# Side-chain changes in a nanobody designed against the molybdopterin synthase sulfur carrier subunit

Target, the molybdopterin synthase sulfur carrier subunit: MKLTIKYFASIREQLERDEETVEIDARELTVDALRSTLAARDARSADALRMDRPVRAAVNLEMVTGEFVVREDSEVAFFPPVTGG

Starting binder, a nanobody (VHH): EVQLVESGGRLVRTGGSLRLSCAASGLTSRSDVISWFRQAPGKEREVVADIMGSGSVTWHADFVKGRFTISRDNAKNTVYLQMNSLKPEDTAVYYCARANIDKGLSADHWGQGTQVTVSS

Co-folded model of the target and the binder:
Amino acid sequence: MKLTIKYFASIREQLERDEETVEIDARELTVDALRSTLAARDARSADALRMDRPVRAAVNLEMVTGEFVVREDSEVAFFPPVTGG
Amino acid sequence: EVQLVESGGRLVRTGGSLRLSCAASGLTSRSDVISWFRQAPGKEREVVADIMGSGSVTWHADFVKGRFTISRDNAKNTVYLQMNSLKPEDTAVYYCARANIDKGLSADHWGQGTQVTVSS
């Protein structure tokens, strides 16, 4: 499936990337599984998206938990916790 | 126009409980997230918890898990922070803030703050 991934704030800065399109060899997966898949790609992604970091996620502009199931053509965004500006 | 008004801060003893309220008006987007922050003297402001405007998804910082609970009463447009097992380290000004998912989850509106003091 194809997904659009957006990265914000310190995650964007650490990855030096604000957006990408990814192809996942599955019809669906959870946000936690997606995050782990992305983290496995290289050392920078592993650190930015490591599962013990307090990373927040949204799918199609709605905040979700890691158990939320993502499907084809979804937009997934990753943030650190709400920042003070 | 977004308006946020905190209330409920007061002096309590260690081990005590307190509920803070954030009266929120002008929230018109499903992507609005209401957050509680706190700032202790000499420290940086830190996020405590947040909740989706729908009330269905919440998040709590690790240092308050099991002790603080964020919730929302949509009929009253009010977000609450229930604080239990309070410690002196919880002494801070607590702020309610609005962030928007589409704008990167950065707080762009703030209340005036409410003081919580936890005595030994």
């Amino acid at each position: 499936m194809k997904l659009t991934i957006k990265y914000f704030a310190s995650i964007r800065e650490q990855l030096e990337r604000d957006e990408e399109t990814v192809e996942i060899d599955a019809r669906e997966l959870t946000v936690d599984a997606l995050r782990s898949t992305l983290a496995a790609r290289d050392a920078r992604s592993a650190d930015a998206l490591r599962m013990d970091r307090p990373v927040r996620a949204a799918v199609n502009l709605e905040m979700v938990t890691g158990e939320f199931v993502v499907r084809e053509d979804s937009e997934v965004a990753f943030f650190p916790p709400v920042t003070g500006g | 126009e977004v308006q946020l008004v905190e209330s409920g801060g007061r002096l309590v003893r260690t081990g005590g409980s307190l509920r803070l309220s954030c009266a929120a008006s002008g929230l018109t987007s499903r992507s609005d997230v209401i957050s509680w922050f706190r700032q202790a003297p000499g420290k940086e402001r830190e996020v405590v918890a947040d909740i989706m405007g729908s009330g269905s998804v919440t998040w709590h910082a690790d240092f308050v898990k099991g002790r603080f609970t964020i919730s929302r009463d949509n009929a009253k447009n009010t977000v609450y922070l229930q604080m239990n097992s309070l410690k002196p380290e919880d002494t801070a000004v607590y702020y309610c803030a609005r962030a928007n998912i589409d704008k990167g989850l950065s707080a762009d509106h703030w209340g005036q703050g409410t003081q919580v003091t936890v005595s030994s």

The site on the target comprised the strand residues Phe8, Arg56, Ala58 and Phe79, a loop from Leu61 to Thr65, and the C-terminal tail from Pro80 to Gly85. The binder met it mainly through CDR2 and CDR3, with framework residues Phe37 and Trp110 along the tail. Numbering is sequential along each chain and follows no antibody scheme.

All structures and outcomes were computed rather than measured, and real binding may differ. Each mutant was made from, and compared with, the running best, initially the starting binder.

## 1. A107N

The binder bearing A107N was predicted to bind far worse than the running best. Ala107, in CDR3, had formed a backbone-to-backbone hydrogen bond with target Thr83, whereas the mutant could not be placed reliably on the target. Asparagine offers the same backbone groups, so its larger side chain may have kept the two chains apart.

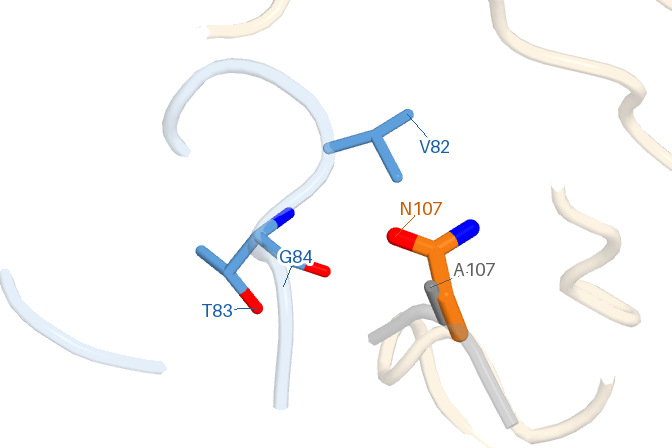
A107N laid onto the earlier pose near target Val82, Thr83 and Gly84, with the old side chain gray, the new one orange and target residues blue. The close-ups each come from a single predicted structure, whose polar contacts are dashed; only those that persist from model to model count as bonds in the text.

## 2. S106E

For S106E, predicted binding held about level, and the change was not kept. Ser106 in CDR3 had only grazed target Thr83 and Gly85, and glutamate grazed Thr83 alone. So marginal a contact probably left room for a longer, charged side chain.

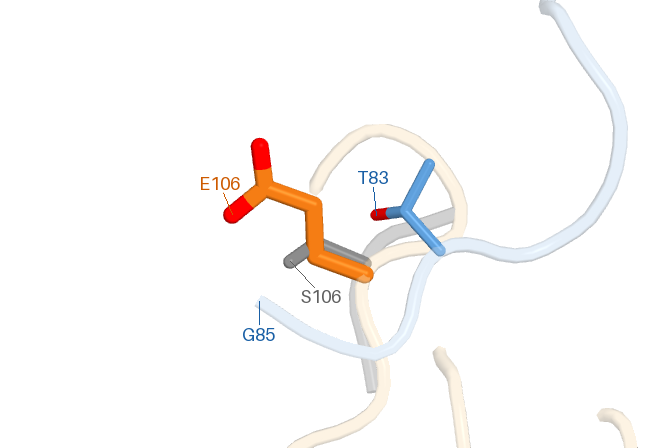
S106E beside target Thr83 and Gly85.

## 3. V33L/G104L

V33L/G104L greatly reduced modelled binding. Val33 in CDR1 had lightly touched target Met63 and Val82, and Gly104 in CDR3 had skimmed target Phe8 and Phe79. The mutant gave no dependable complex. Both changes added bulk where space may have been limited, but their effects could not be separated.

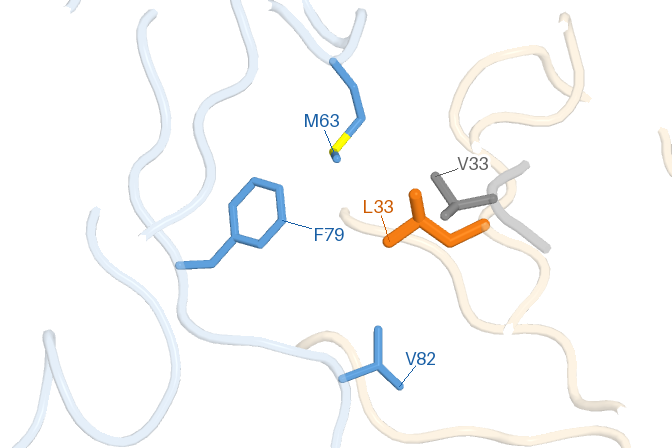
V33L with target Met63, Phe79 and Val82.

## 4. L105I

With L105I, the binder's predicted hold on the target loosened sharply. Leu105 in CDR3 had rested against target Arg56, Met63, Phe79 and Val82 while hydrogen bonding, backbone to backbone, with Thr83. No convincing arrangement emerged with isoleucine. It is similarly hydrophobic but branches closer to the backbone, which suggested that shape mattered here.

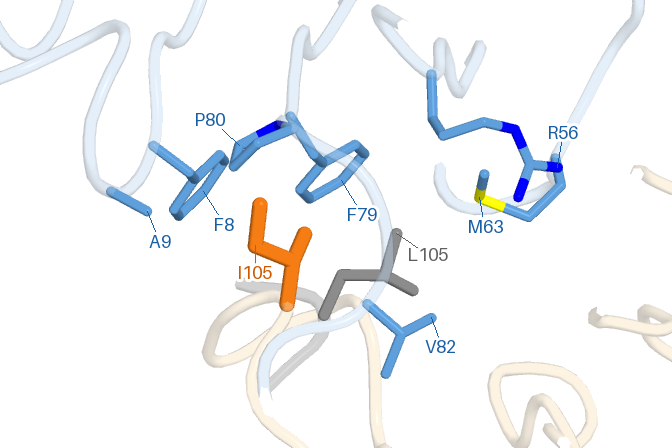
L105I laid onto the earlier pose among target residues including Arg56, Met63, Phe79 and Val82.

## 5. L105D

After L105D, the expected affinity was far lower, and the binder's placement became uncertain. Aspartate might in principle have paired with target Arg56, but leucine's other target partners, Met63, Phe79 and Val82, were nonpolar. A short, charged group would probably fill that space poorly and be costly to remove from water.

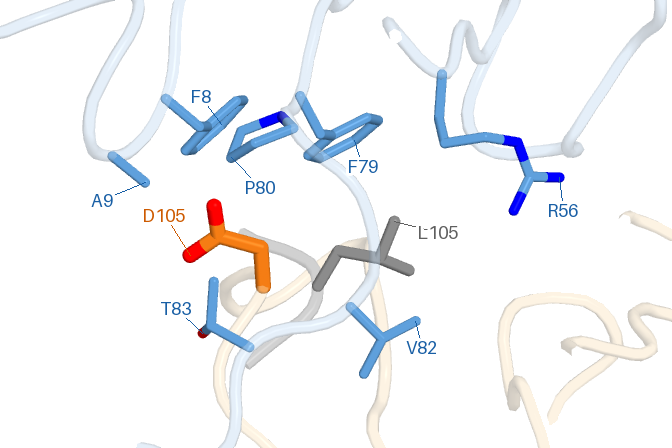
L105D laid onto the earlier pose near target residues including Arg56, Phe79, Val82 and Thr83.

## 6. S106I

S106I brought a gain in predicted complex formation, and this mutant became the running best. Like serine, Ile106 in CDR3 made only glancing contact with target Thr83 and Gly85, so the contacts did not explain the gain. A β-branched residue may have steadied the backbone between binder Leu105 and Ala107, both hydrogen bonded to the target's tail.

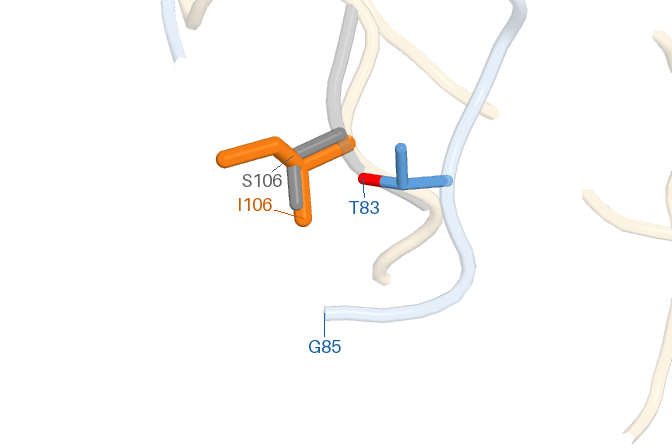
S106I beside target Thr83 and Gly85.

## 7. A107M

The A107M mutant was predicted to bind much more weakly than the running best. Alanine's backbone hydrogen bond to target Thr83 gave way to an ill-defined complex. Nonpolar methionine thus fared as polar asparagine had, pointing to size as the likely constraint at this CDR3 position.

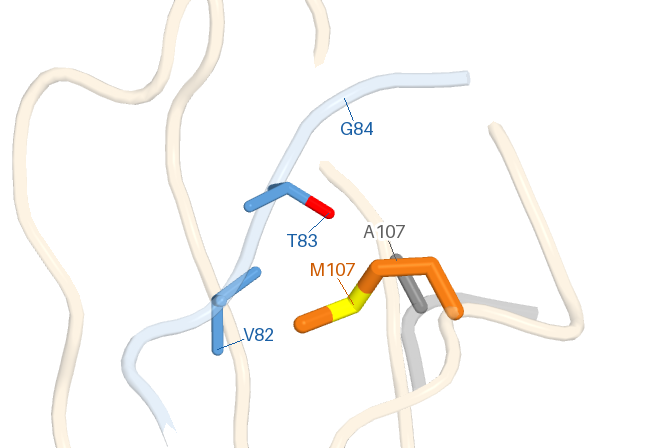
A107M with target Val82, Thr83 and Gly84.

## 8. I106Q

In the case of I106Q, computed binding worsened, and isoleucine was retained. Gln106 settled against target Gly85, which isoleucine had only brushed, and binder Arg30 gained a salt bridge with target Glu62. These added contacts did not account for the decline. Glutamine, like serine and glutamate, is polar and lacks a β-branch, so isoleucine's advantage may have lain in hydrophobicity or backbone preference.

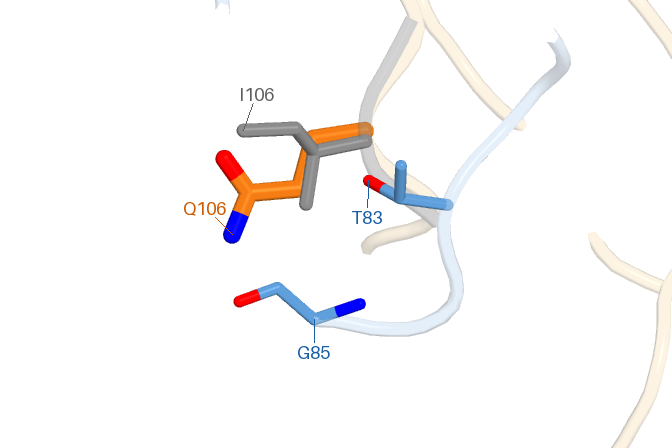
I106Q beside target Thr83 and Gly85.

## 9. G104V

G104V cut predicted binding severely. Gly104 had lain just within reach of target Phe8 and Phe79, and the valine mutant had no well-supported position on the target. A side chain here may have collided with those rings, or CDR3 may have needed a backbone conformation readily open only to glycine.

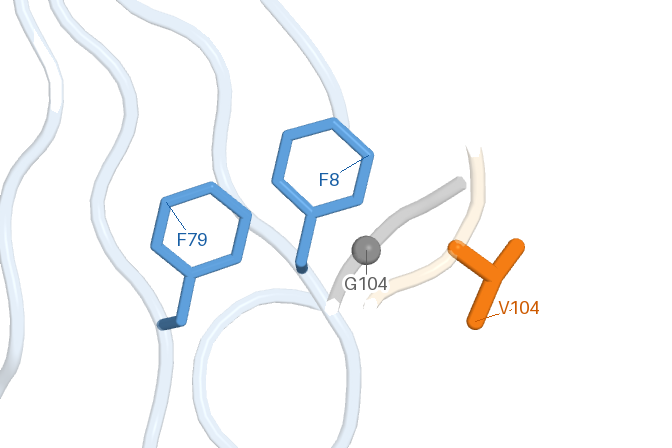
G104V laid onto the earlier pose beside target Phe8 and Phe79.

## 10. L105I

With L105I, now made alongside Ile106, the modelled grip on the target was far looser. Leucine had contacted target Met63, Phe79 and Val82 and kept its backbone bond to Thr83, but the mutant again yielded no reliable complex. The changed neighbour evidently did not make isoleucine's shape acceptable.

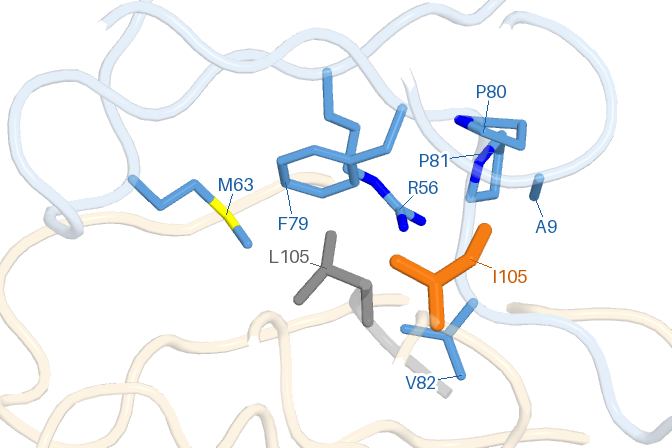
L105I among target residues including Arg56, Met63, Phe79 and Val82.

## 11. G104F/L105I

After G104F/L105I, the computed affinity was much lower, and no binding mode could be assigned with confidence. The pair replaced the binder's glycine near target Phe8 and Phe79 with a large ring and reshaped its contact with target Met63, Phe79 and Val82. Because L105I alone had caused a large loss, the effect of phenylalanine remained unknown.

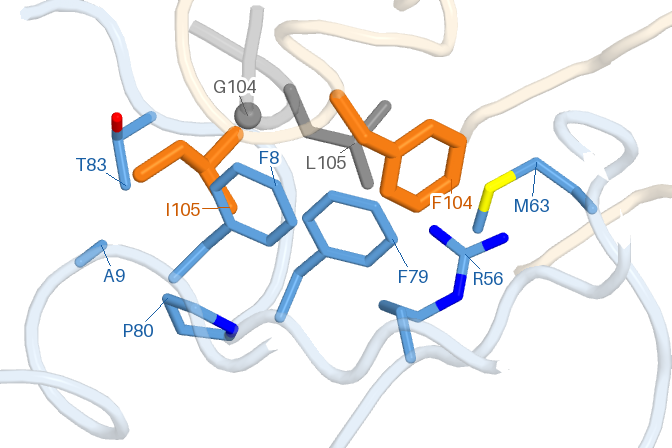
G104F/L105I laid onto the earlier pose near target residues including Phe8, Met63, Phe79 and Thr83.

## 12. I101M

The consequence of I101M was a large loss in predicted complex formation. Ile101 in CDR3 had nestled among target Ala58, Leu61, Glu62, Met63 and Phe79, whereas the mutant's position was unresolved. Methionine preserved the nonpolar character, but its longer, flexible chain probably matched this surface less well than compact isoleucine.

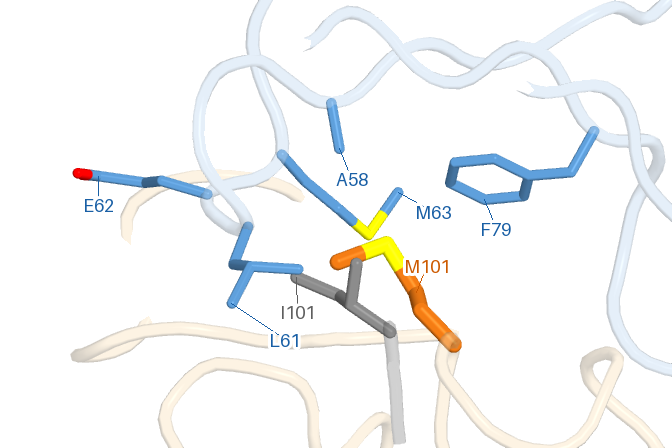
I101M with target Ala58, Leu61, Glu62, Met63 and Phe79.

## 13. S35M

The binder carrying S35M was expected to bind less well than the running best. Met35 in CDR1 pressed against target Val82, which serine had scarcely reached, and binder Arg45 gained contact with target Gly84. However, binder Asp50, Val57 and Trp59 lost their respective contacts with target Val82, Val64 and Pro81. The added bulk may have nudged the target away from CDR2.

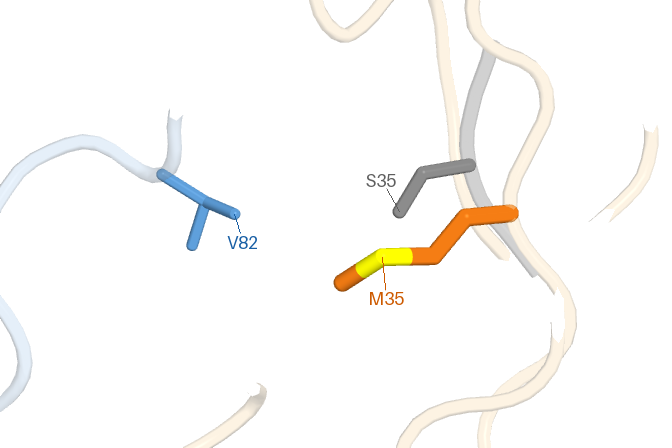
S35M beside target Val82.

## 14. D32Y

For D32Y, predicted binding improved, and the change joined S106I in the running best. Neither residue at this CDR1 position made lasting contact with the target, and binder Ile101 lost its contacts with target Glu62 and Phe79. The contacts therefore offered no explanation, although an indirect effect on loop shape or overall charge was possible.

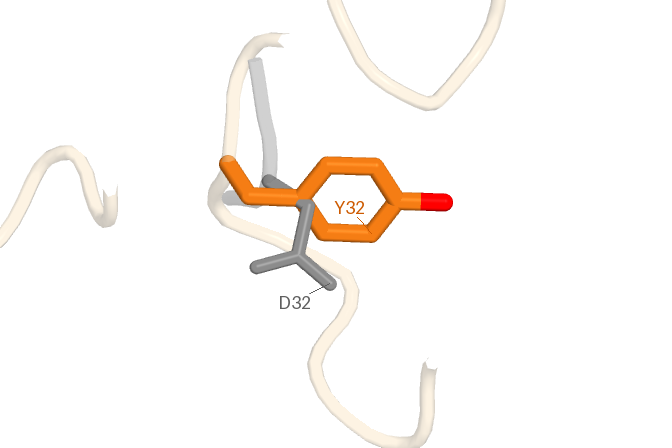
D32Y, with no target residue close enough to be drawn.

## 15. I101W

I101W strongly reduced computed binding. In the running best, Ile101 had lain against target Leu61 and Met63, but with tryptophan no trustworthy complex was obtained. The indole ring was probably too large. Together with the methionine result, this suggested that hydrophobicity alone was insufficient here.

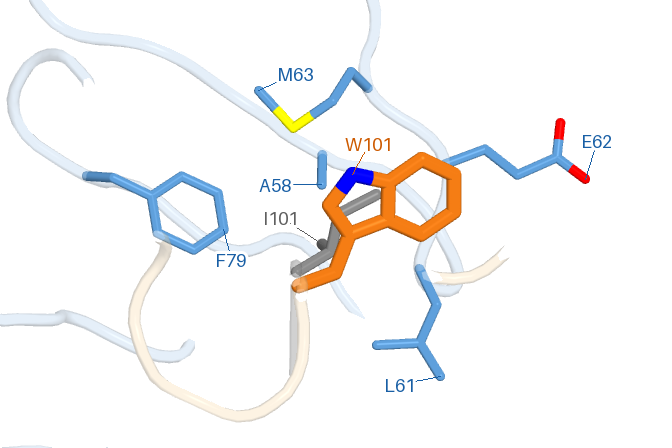
I101W laid onto the earlier pose near target Ala58, Leu61, Glu62, Met63 and Phe79.

## 16. M52N

With M52N, the predicted hold on the target tightened, and the change was carried forward. Met52 in CDR2 had contacted target Glu62 and Met63. Asparagine kept only the Met63 contact, while binder Ile101 regained its contact with target Glu62. A shorter, polar side chain may have suited the surroundings of this acidic residue and let the target loop settle against CDR3.

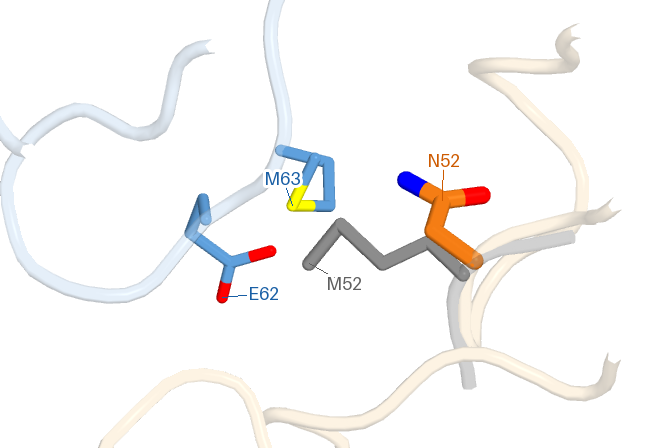
M52N beside target Glu62 and Met63.

## 17. V57I/N100R

After V57I/N100R, the expected affinity was higher, and both changes were kept. Val57 in CDR2 had touched target Met63 and Val64, whereas isoleucine engaged only Met63. Position 100 in CDR3 had no persistent target contact before or after. The contacts gave no clear reason for the gain, and neither change could be credited individually.

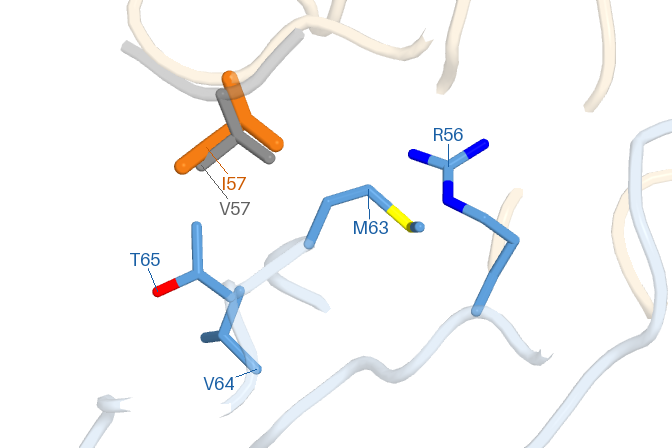
V57I with target Arg56, Met63, Val64 and Thr65.

## The resulting design and the target's preferences

The best design overall, D32Y/M52N/V57I/N100R/S106I: EVQLVESGGRLVRTGGSLRLSCAASGLTSRSYVISWFRQAPGKEREVVADINGSGSITWHADFVKGRFTISRDNAKNTVYLQMNSLKPEDTAVYYCARARIDKGLIADHWGQGTQVTVSS

This design was predicted to bind far better than the starting binder, and its interface was modelled with confidence. Its changes lay around the central contacts or away from the target.

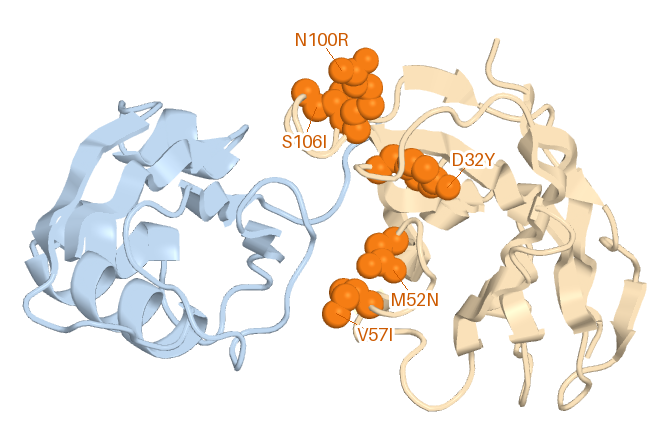
The whole final complex, with the target pale blue, the binder pale orange and the side chains that differ from the start as orange spheres.

The predictions favored a closely fitted, hydrophobic CDR3, with Ile101 against target Leu61, Glu62 and Met63, and Leu105 against target Met63, Phe79 and Val82. The target's tail was held by backbone hydrogen bonds from binder Leu105 and Ala107 to Thr83, and by the framework aromatics Phe37 and Trp110. In CDR2, acidic Asp50 formed a salt bridge with target Arg56, and Trp59 lay against target Arg56 and Pro81, although neither was varied. Binder Val33, Asn52 and Ile57 gathered around target Met63, and binder Ser31 hydrogen bonded to the backbone of target Leu61.

Within the binder, the predictions favored keeping isoleucine at 101, leucine at 105 and small residues at 35, 104 and 107. They also favored isoleucine at 106, tyrosine at 32, asparagine at 52, and Ile57 together with Arg100. They weighed against enlarging the small residues, placing an acidic side chain at 105, or exchanging Ile101 or Leu105 even for a hydrophobic residue of similar size.